Substitutions in a minibinder against a bacterial pseudouridine synthase

The starting design is a helical minibinder of 94 residues. It lays its first two helices against strands and loops of the target, a bacterial pseudouridine synthase RsuA/RluA-like domain-containing protein.

Target: MRPLDIIYIDNHLLVVRKPAGVLAQGDKTGDPTILEQGRMFLKERFNKPGNVFLGLVHRLDRPVSGVMVLARTSKAAGRLTTQFRTRDVDKHYWALVQGKVQESGLMIDRISRHGPTSHIARNGEGQEAELFYHRLGWKDGTSWVEIDLHTGRHHQIRVQFAHRGHPVLGDFRYGSKRGFPERSLALHAYKITIEHPVHKEPMTFTSDPEHYWPQAFR

Starting design: GEDALSEIRQRFLATVDDPRFRARLEALYSENYRLLRRLMRRLARAGRDVAEIVVAIFERLLDLARSDPNFGRNDPGYREEIERLAREHLRRRR

A model of the two together, with the target as the first chain:
């Protein structure tokens, strides 16, 4: 298990970099999670004798890497959850997708979840999904995109790009023909901006992708 | 249900035929997404007709994007204009 990669910590927040392949919270596999790692870190760092609170206020899919904000108090968790629910959180992703996308685009769909997968719904079913992207570059049948994620539906980026014939590299579930190193997806939560739950000021956190990402992301 | 911003976005996109103009409007909308959502919540708390005011802001953004192809790109001036229009509508009593 890699050591917890901490970006920022104060009395109310723990901001970490989630590596690809690590769960955010527990599932039926019982595999280690960022949430458990965070609680263990806080318990050891601050010599706490009992259970340590750490609240999950948003998630990244297991194969997705990037910035995660965790709440160290229940009050902070409630305030942050409200920000995510009202779509006040600024979330930017980097992705490598198959093919040449347009220079930019607004993607608007409705998404329905069916167990471990999702699809673009028809006939008004599903939940609204919206993102905007711009292309950072294009080379060798691959587009590098930065994504401003307006909504947070299950597998949203993966589904919306795959639906248009541009699956994320390594995303075999949604039709990628190419792998990505470390059995990961080429999808990274690059930047998040929140309002601090106590100090009420904007804070921006970033995380660089793994070393095997193309040099354009350095 | 859908919120007012989704409804206005749909109207916005339905009326634009020129692909380059559409791309600029989409970028402008995205860059202001959170600002527009915050303003709409403030207007609703103030008891204002959110739809009327957001349509006015939207129409102004269309005019600015149409008149200056570089307006809004990495320029905070459009954010100040949106906020100014919102303040003017909040001051107008009914």
């Amino acid at each position: 298990m890699r050591p917890l990669d901490i970006i920022y910590i104060d009395n109310h927040l723990l901001v970490v970099r989630k590596p690809a392949g690590v769960l955010a919270q527990g599932d039926k596999t019982g595999d280690p999670t960022i949430l458990e790692q965070g609680r263990m870190f806080l318990k050891e760092r601050f010599n706490k004798p009992g259970n340590v609170f750490l609240g999950l206020v948003h998630r990244l899919d297991r194969p997705v890497s990037g910035v995660m904000v965790l709440a160290r108090t229940s009050k902070a968790a409630g305030r942050l959850t409200t920000q995510f629910r009202t779509r006040d959180v600024d979330k930017h992703y980097w992705a490598l997708v198959q093919g040449k996308v347009q220079e930019s685009g607004l993607m608007i769909d409705r998404i329905s979840r069916h167990g471990p997968t999702s699809h673009i719904a028809r006939n008004g079913e599903g939940q609204e999904a919206e993102l905007f992207y711009h292309r950072l570059g294009w080379k060798d049948g691959t587009s590098w995109v930065e994504i401003d994620l307006h909504t947070g539906r299950h597998h949203q980026i993966r589904v919306q790009f795959a639906h248009r014939g541009h699956p994320v590299l390594g995303d075999f579930r949604y039709g990628s023909k190419r792998g990505f190193p470390e059995r990961s997806l080429a999808l990274h939560a690059y930047k998040i901006t929140i309002e601090h739950p106590v100090h009420k000021e904007p804070m921006t956190f970033t995380s660089d992708p793994e070393h095997y990402w193309p040099q354009a992301f350095r | 249900g859908e919120d007012a911003l989704s409804e206005i976005r749909q109207r916005f996109l339905a009326t634009v035929d020129d692909p380059r103009f559409r791309a600029r409007l989409e970028a402008l909308y995205s860059e202001n997404y959170r600002l527009l959502r915050r303003l709409m919540r403030r207007l609703a708390r103030a008891g204002r007709d959110v739809a009327e005011i957001v349509v006015a802001i939207f129409e102004r953004l269309l005019d600015l994007a149409r008149s200056d192809p570089n307006f809004g790109r990495n320029d905070p001036g459009y954010r100040e204009e949106i906020e100014r229009l919102a303040r003017e509508h909040l001051r107008r009593r009914r």

Binder helix 1 meets target I108, E128 and E130. Helix 2 supplies most of the interface, running from the target's hydrophobic L106 and F132, past H150, to the polar stretch from T86 to D90. All structures and binding outcomes here come from computation, not experiment. Each mutant is made from and compared with the parent, the best design so far.

1. Binder Y33, in helix 2, rests against target H150. What does Y to K at position 33 do? Result: It is predicted to diminish binding greatly, and no reliable bound structure emerges. A flexible, charged lysine probably cannot replace a flat ring against histidine.

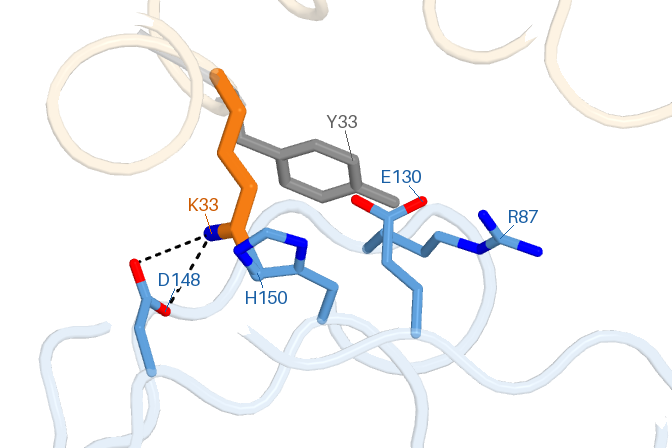
Y to K at position 33, with the old side chain gray, the new one orange, and target R87, E130, D148 and H150 blue. These views use one predicted model apiece and draw its polar contacts as dashes; only those that persist from model to model count as bonds in the text.

2. Binder S30, in helix 2, touches target F132 and hydrogen-bonds to D148 and H150. How does S to F at position 30 fare? Result: The substitution is predicted to diminish binding sharply, leaving the binder's placement uncertain. Phenylalanine lacks the hydroxyl and is probably too large for this site.

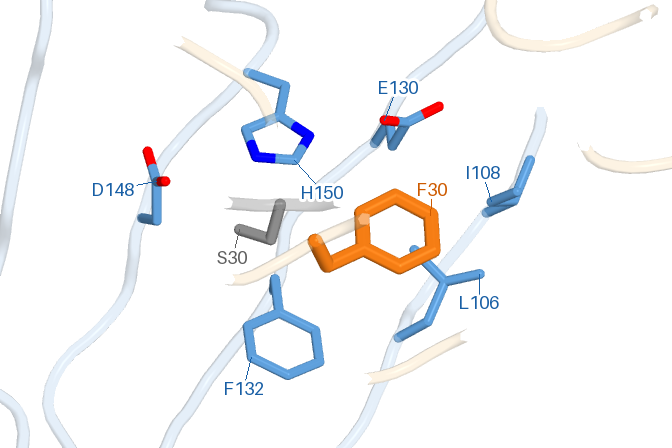
S to F at position 30, near target F132, D148 and H150.

3. In helix 2, binder Y29 lies against target L106 and hydrogen-bonds to E130, while binder R41 forms a salt bridge with target D88. What follows from Y to L at position 29 with R to M at position 41? Result: Together they are predicted to diminish binding greatly, with no dependable complex. Neither new side chain can make the old polar interaction, and either loss could be responsible.

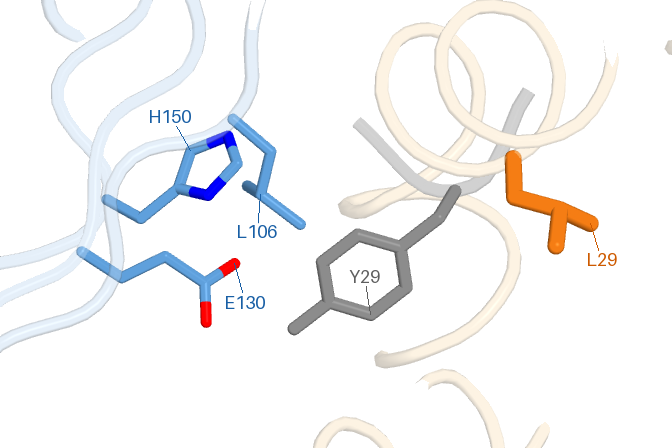
Y to L at position 29, near target L106, E130 and H150.

4. Binder S6, in helix 1, hydrogen-bonds to target E128. Binder R34, in helix 2, forms salt bridges with target D90 and D148 and hydrogen bonds to the V89 and L149 backbones. What about S to Y at position 6 with R to Y at position 34? Result: This pair is predicted to diminish binding severely, and its contacts cannot be trusted. Losing the arginine's network is a plausible cause, though the substitutions are not separated.

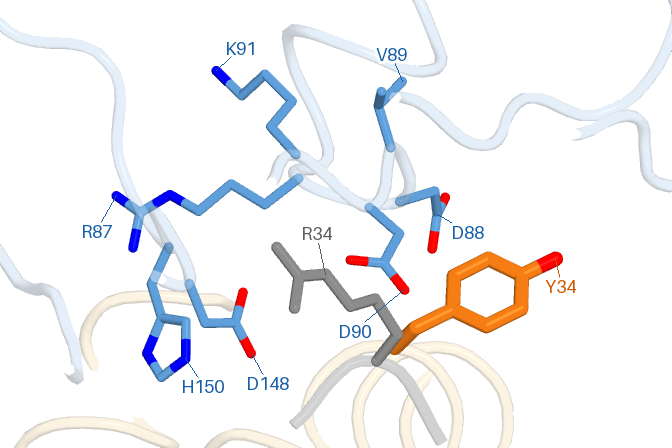
R to Y at position 34, overlaid on the parent's pose near target V89, D90 and D148.

5. In helix 2, binder E26 touches target F132 and L106, hydrogen-bonding to the latter's backbone. Binder R37 lies against target R87 and hydrogen-bonds to the T86 backbone. What do E to M at position 26 and R to Y at position 37 do? Result: They are predicted to diminish binding greatly, and no convincing arrangement is found. Either could cost a hydrogen bond to the target backbone.

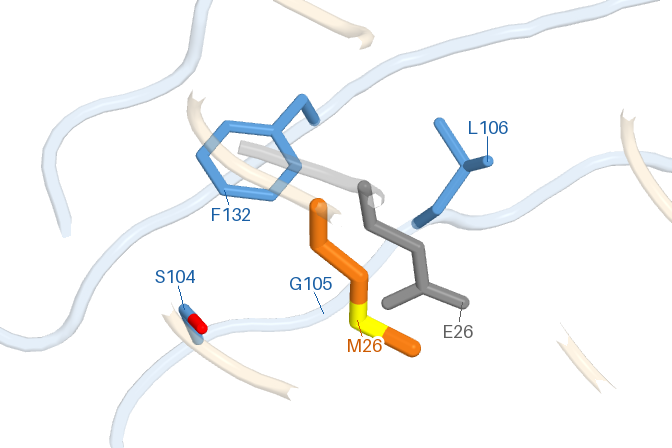
E to M at position 26, near target L106 and F132.

6. Binder D75 sits in a loop with no lasting target contact. What does D to S at position 75 do? Result: It is predicted to boost binding, and this mutant becomes the parent. S75 has no steady contact either, so the contacts do not explain the gain.

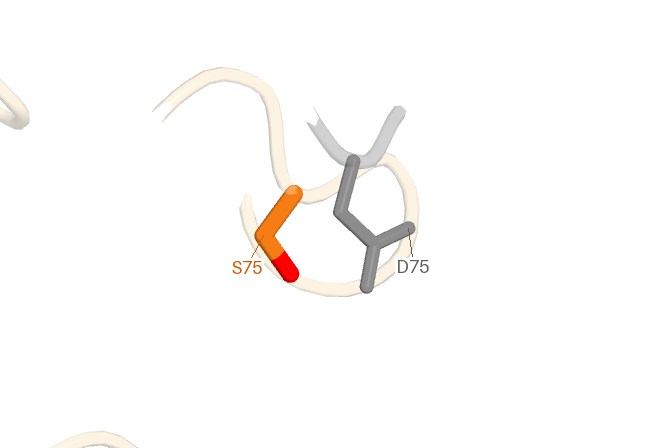
D to S at position 75, with no target residue close enough to draw.

7. Binder S30 meets target F132, D148 and H150, while binder Y33 touches target H150 and now hydrogen-bonds to R87. How do S to N at position 30 and Y to I at position 33 fare? Result: The mutant is predicted to diminish binding sharply and cannot be placed reliably. Asparagine may be too large despite its polarity, and isoleucine lacks both ring and hydroxyl. Their separate effects are unknown.

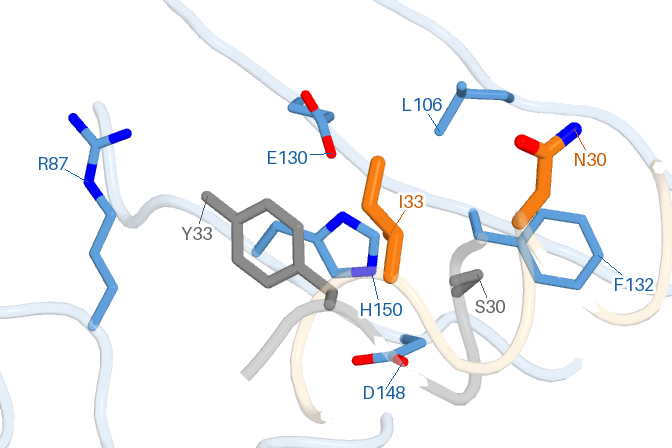
S to N at position 30 and Y to I at position 33, near target R87, F132, D148 and H150.

8. Binder R37 still reaches the target's T86 backbone, beside the like-charged R87. What does R to Y at position 37 do alone? Result: It is predicted to diminish binding greatly, with no trustworthy bound model. Arginine's reach to the backbone probably outweighs any repulsion. This substitution could account for mutant 5, leaving the effect of methionine at position 26 unresolved.

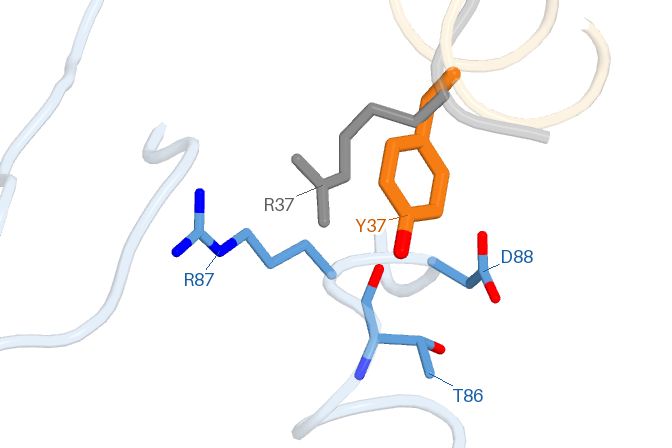
R to Y at position 37, overlaid on the parent's pose near target T86, R87 and D88.

9. In helix 2, binder E26 and A27 touch target L106 and F132, respectively. What follows from E to I at position 26 with A to E at position 27? Result: The pair is predicted to diminish binding. Both new residues touch target F132, and binder I26 also meets L106, but binder S30 loses its hydrogen bond to target D148. That loss, or a charge placed against phenylalanine, may be the cost.

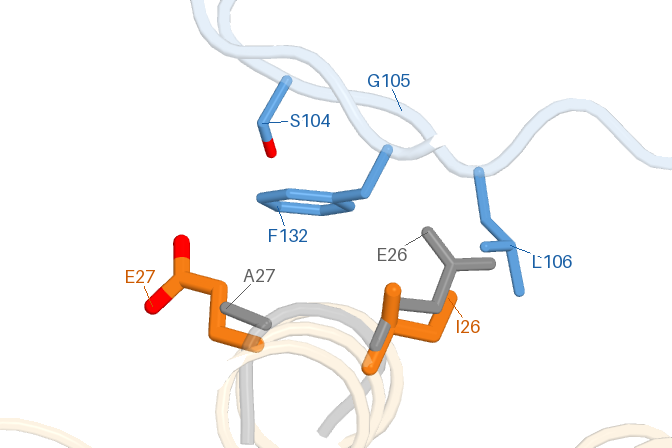
E to I at position 26 and A to E at position 27, near target L106 and F132.

10. Binder A23, in helix 2, only grazes target S104. What about A to V at position 23? Result: Valine is predicted to diminish binding. It makes the same marginal contact, while binder R34 stops resting against target D88. The local contacts offer no clear explanation.

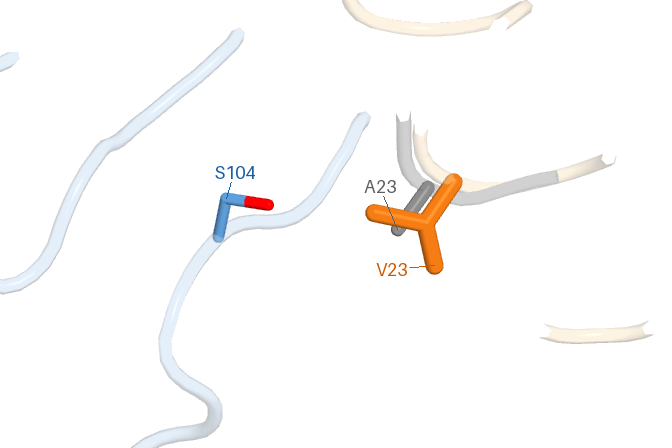
A to V at position 23, near target S104.

11. Binder R41 pairs with target D88 and, in this parent, hydrogen-bonds to the T86 backbone. What does R to Y at position 41 do? Result: It is predicted to diminish binding. Tyrosine merely brushes target T86, and the loss of both polar interactions is the likely reason.

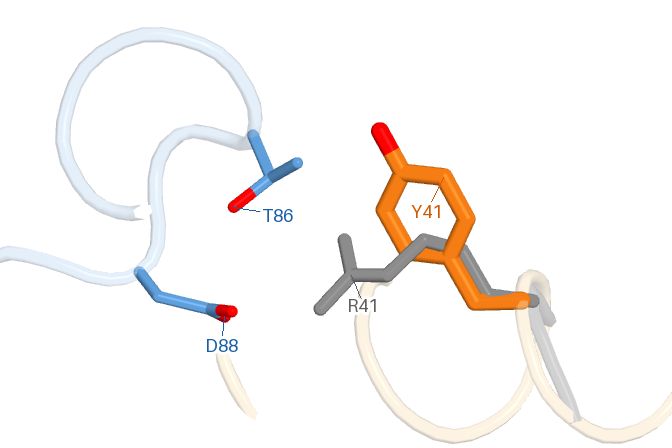
R to Y at position 41, near target T86 and D88.

12. In helix 1, binder R9 touches target I108 and forms a salt bridge with E130, while binder Q10 has no steady partner. How do R to F at position 9 and Q to L at position 10 fare? Result: They are predicted to boost binding, and both enter the parent. Binder F9 and L10 cover target L106 and I108, respectively. Binder Y33 gains packing against target R87, while binder R41 loses its backbone hydrogen bond. Burying hydrophobic surface probably repays the lost salt bridge, though neither substitution can be credited alone.

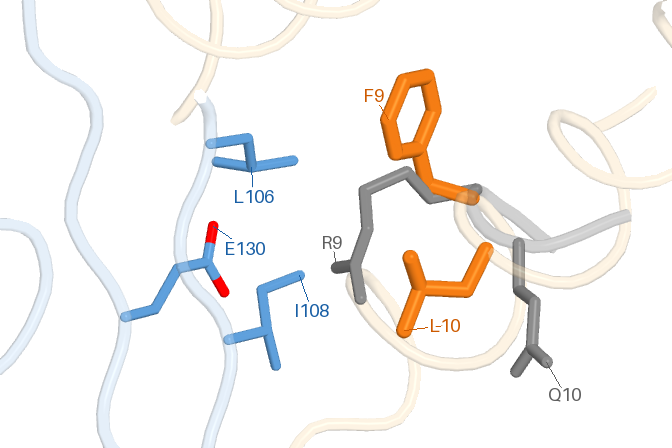
R to F at position 9 and Q to L at position 10, near target L106, I108 and E130.

13. Binder A27 touches target F132, and binder R34 engages target D148 and the V89 and L149 backbones. What about A to S at position 27 with R to E at position 34? Result: This combination is predicted to diminish binding severely, leaving no credible complex. Glutamate is probably repelled by target D88, D90 and D148, although the serine may also contribute.

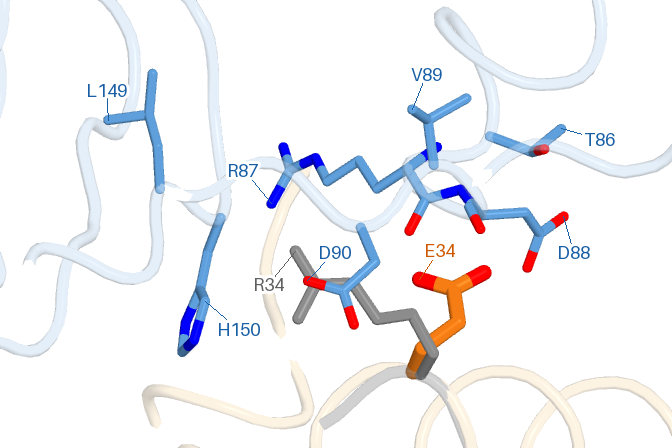
R to E at position 34, overlaid on the parent's pose near target D88, V89, D90 and L149.

14. Binder A4, in a loop, has no steady contact, and binder A27 rests on target F132. What do A to S at position 4 and A to I at position 27 do? Result: Together they are predicted to boost binding, and both carry forward. Binder S4 hydrogen-bonds to target E128, and binder I27 keeps the contact with target F132. The new bond, the larger hydrophobic side chain or both may help.

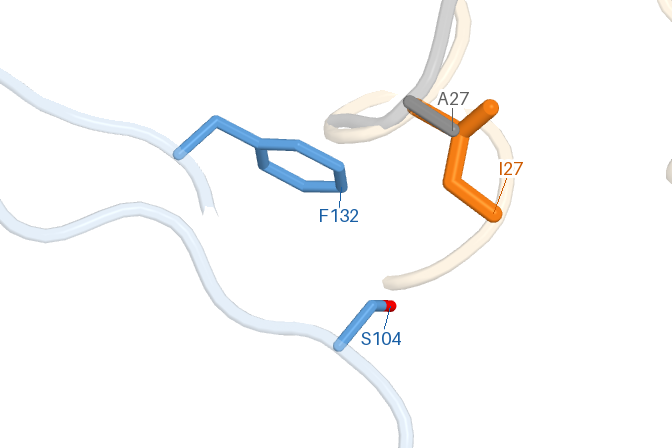
A to I at position 27, near target S104 and F132.

15. Binder Y29 touches target L106 and hydrogen-bonds to E130, while binder S30 touches target F132 and hydrogen-bonds to H150. What follows from Y to M at position 29 with S to V at position 30? Result: They are predicted to diminish binding greatly, and the bound geometry is uncertain. Removing both hydroxyls probably costs central hydrogen bonds.

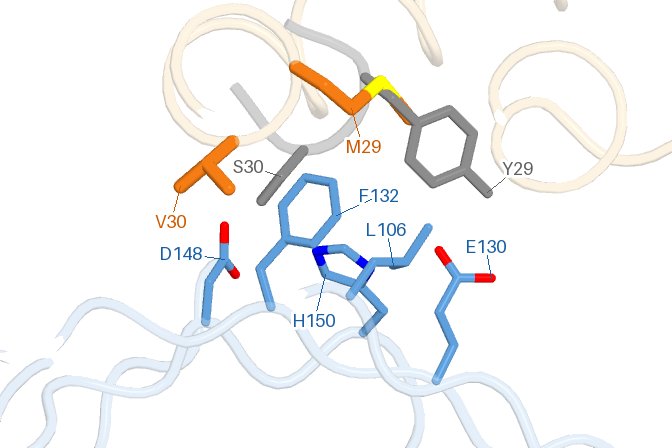
Y to M at position 29 and S to V at position 30, near target L106, E130, F132 and H150.

16. Binder Y33 nestles against target R87, E130 and H150, hydrogen-bonding to R87. Binder L85, in helix 4, has no lasting target contact. How do Y to H at position 33 and L to T at position 85 fare? Result: The pair is predicted to diminish binding. Binder H33 touches and hydrogen-bonds to target H150 alone, and binder T85 finds no partner. Binder R37 gains a salt bridge to target E130, but it and binder R34 each lose a backbone hydrogen bond. The smaller ring may support its neighbors less well, or threonine may unsettle helix 4.

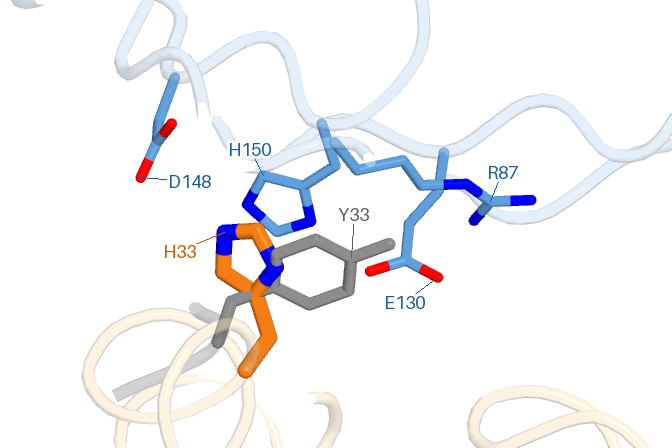
Y to H at position 33, near target R87, E130 and H150.

17. Binder S30 still touches target F132 and hydrogen-bonds to H150. What does S to W at position 30 do? Result: Tryptophan is predicted to diminish binding greatly. It touches target F132 but lacks the hydrogen bond. Binder Y33 loses its packing against target R87, and binder R34 loses hold of target V89, suggesting that the bulk displaces helix 2.

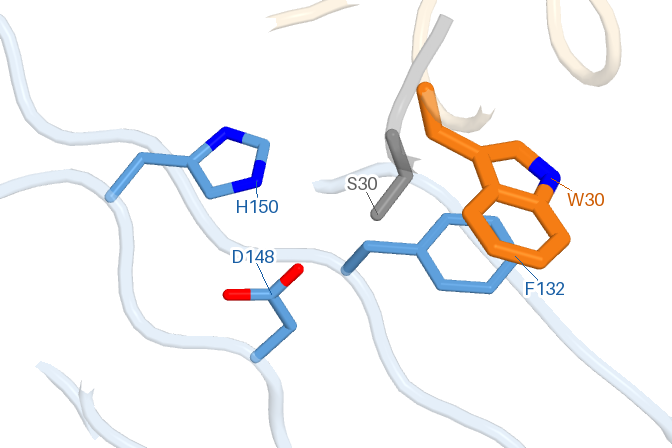
S to W at position 30, near target F132, D148 and H150.

The best design overall is mutant 14. Its accumulated substitutions, giving binder S4, F9, L10, I27 and S75, are predicted to boost binding greatly over the start.

Final design: GEDSLSEIFLRFLATVDDPRFRARLEILYSENYRLLRRLMRRLARAGRDVAEIVVAIFERLLDLARSDPNFGRNSPGYREEIERLAREHLRRRR

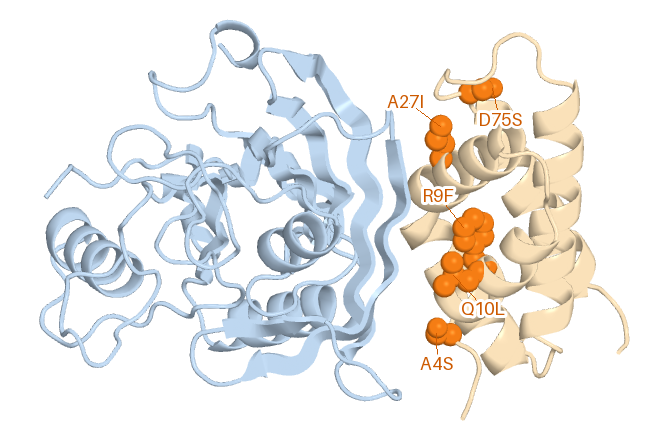
The final complex, with the target pale blue, the binder pale orange, and side chains that differ from the start as orange spheres.

The predictions favor a binder whose second helix carries a polar core: a small serine at position 30 beside target H150, flanked by tyrosines at 29 and 33. They also favor arginines at 34, 37 and 41, which reach the target's aspartates and backbone. The evidence for positions 29 and 34 comes only from paired substitutions.

Around that core, the favored design sets hydrophobic side chains at positions 9, 10 and 27 against target L106, I108 and F132, and serines at 4 and 6 toward target E128, although none of these is tested alone. The predictions argue against enlarging position 30, replacing either tyrosine, or trading those three arginines for neutral or acidic residues.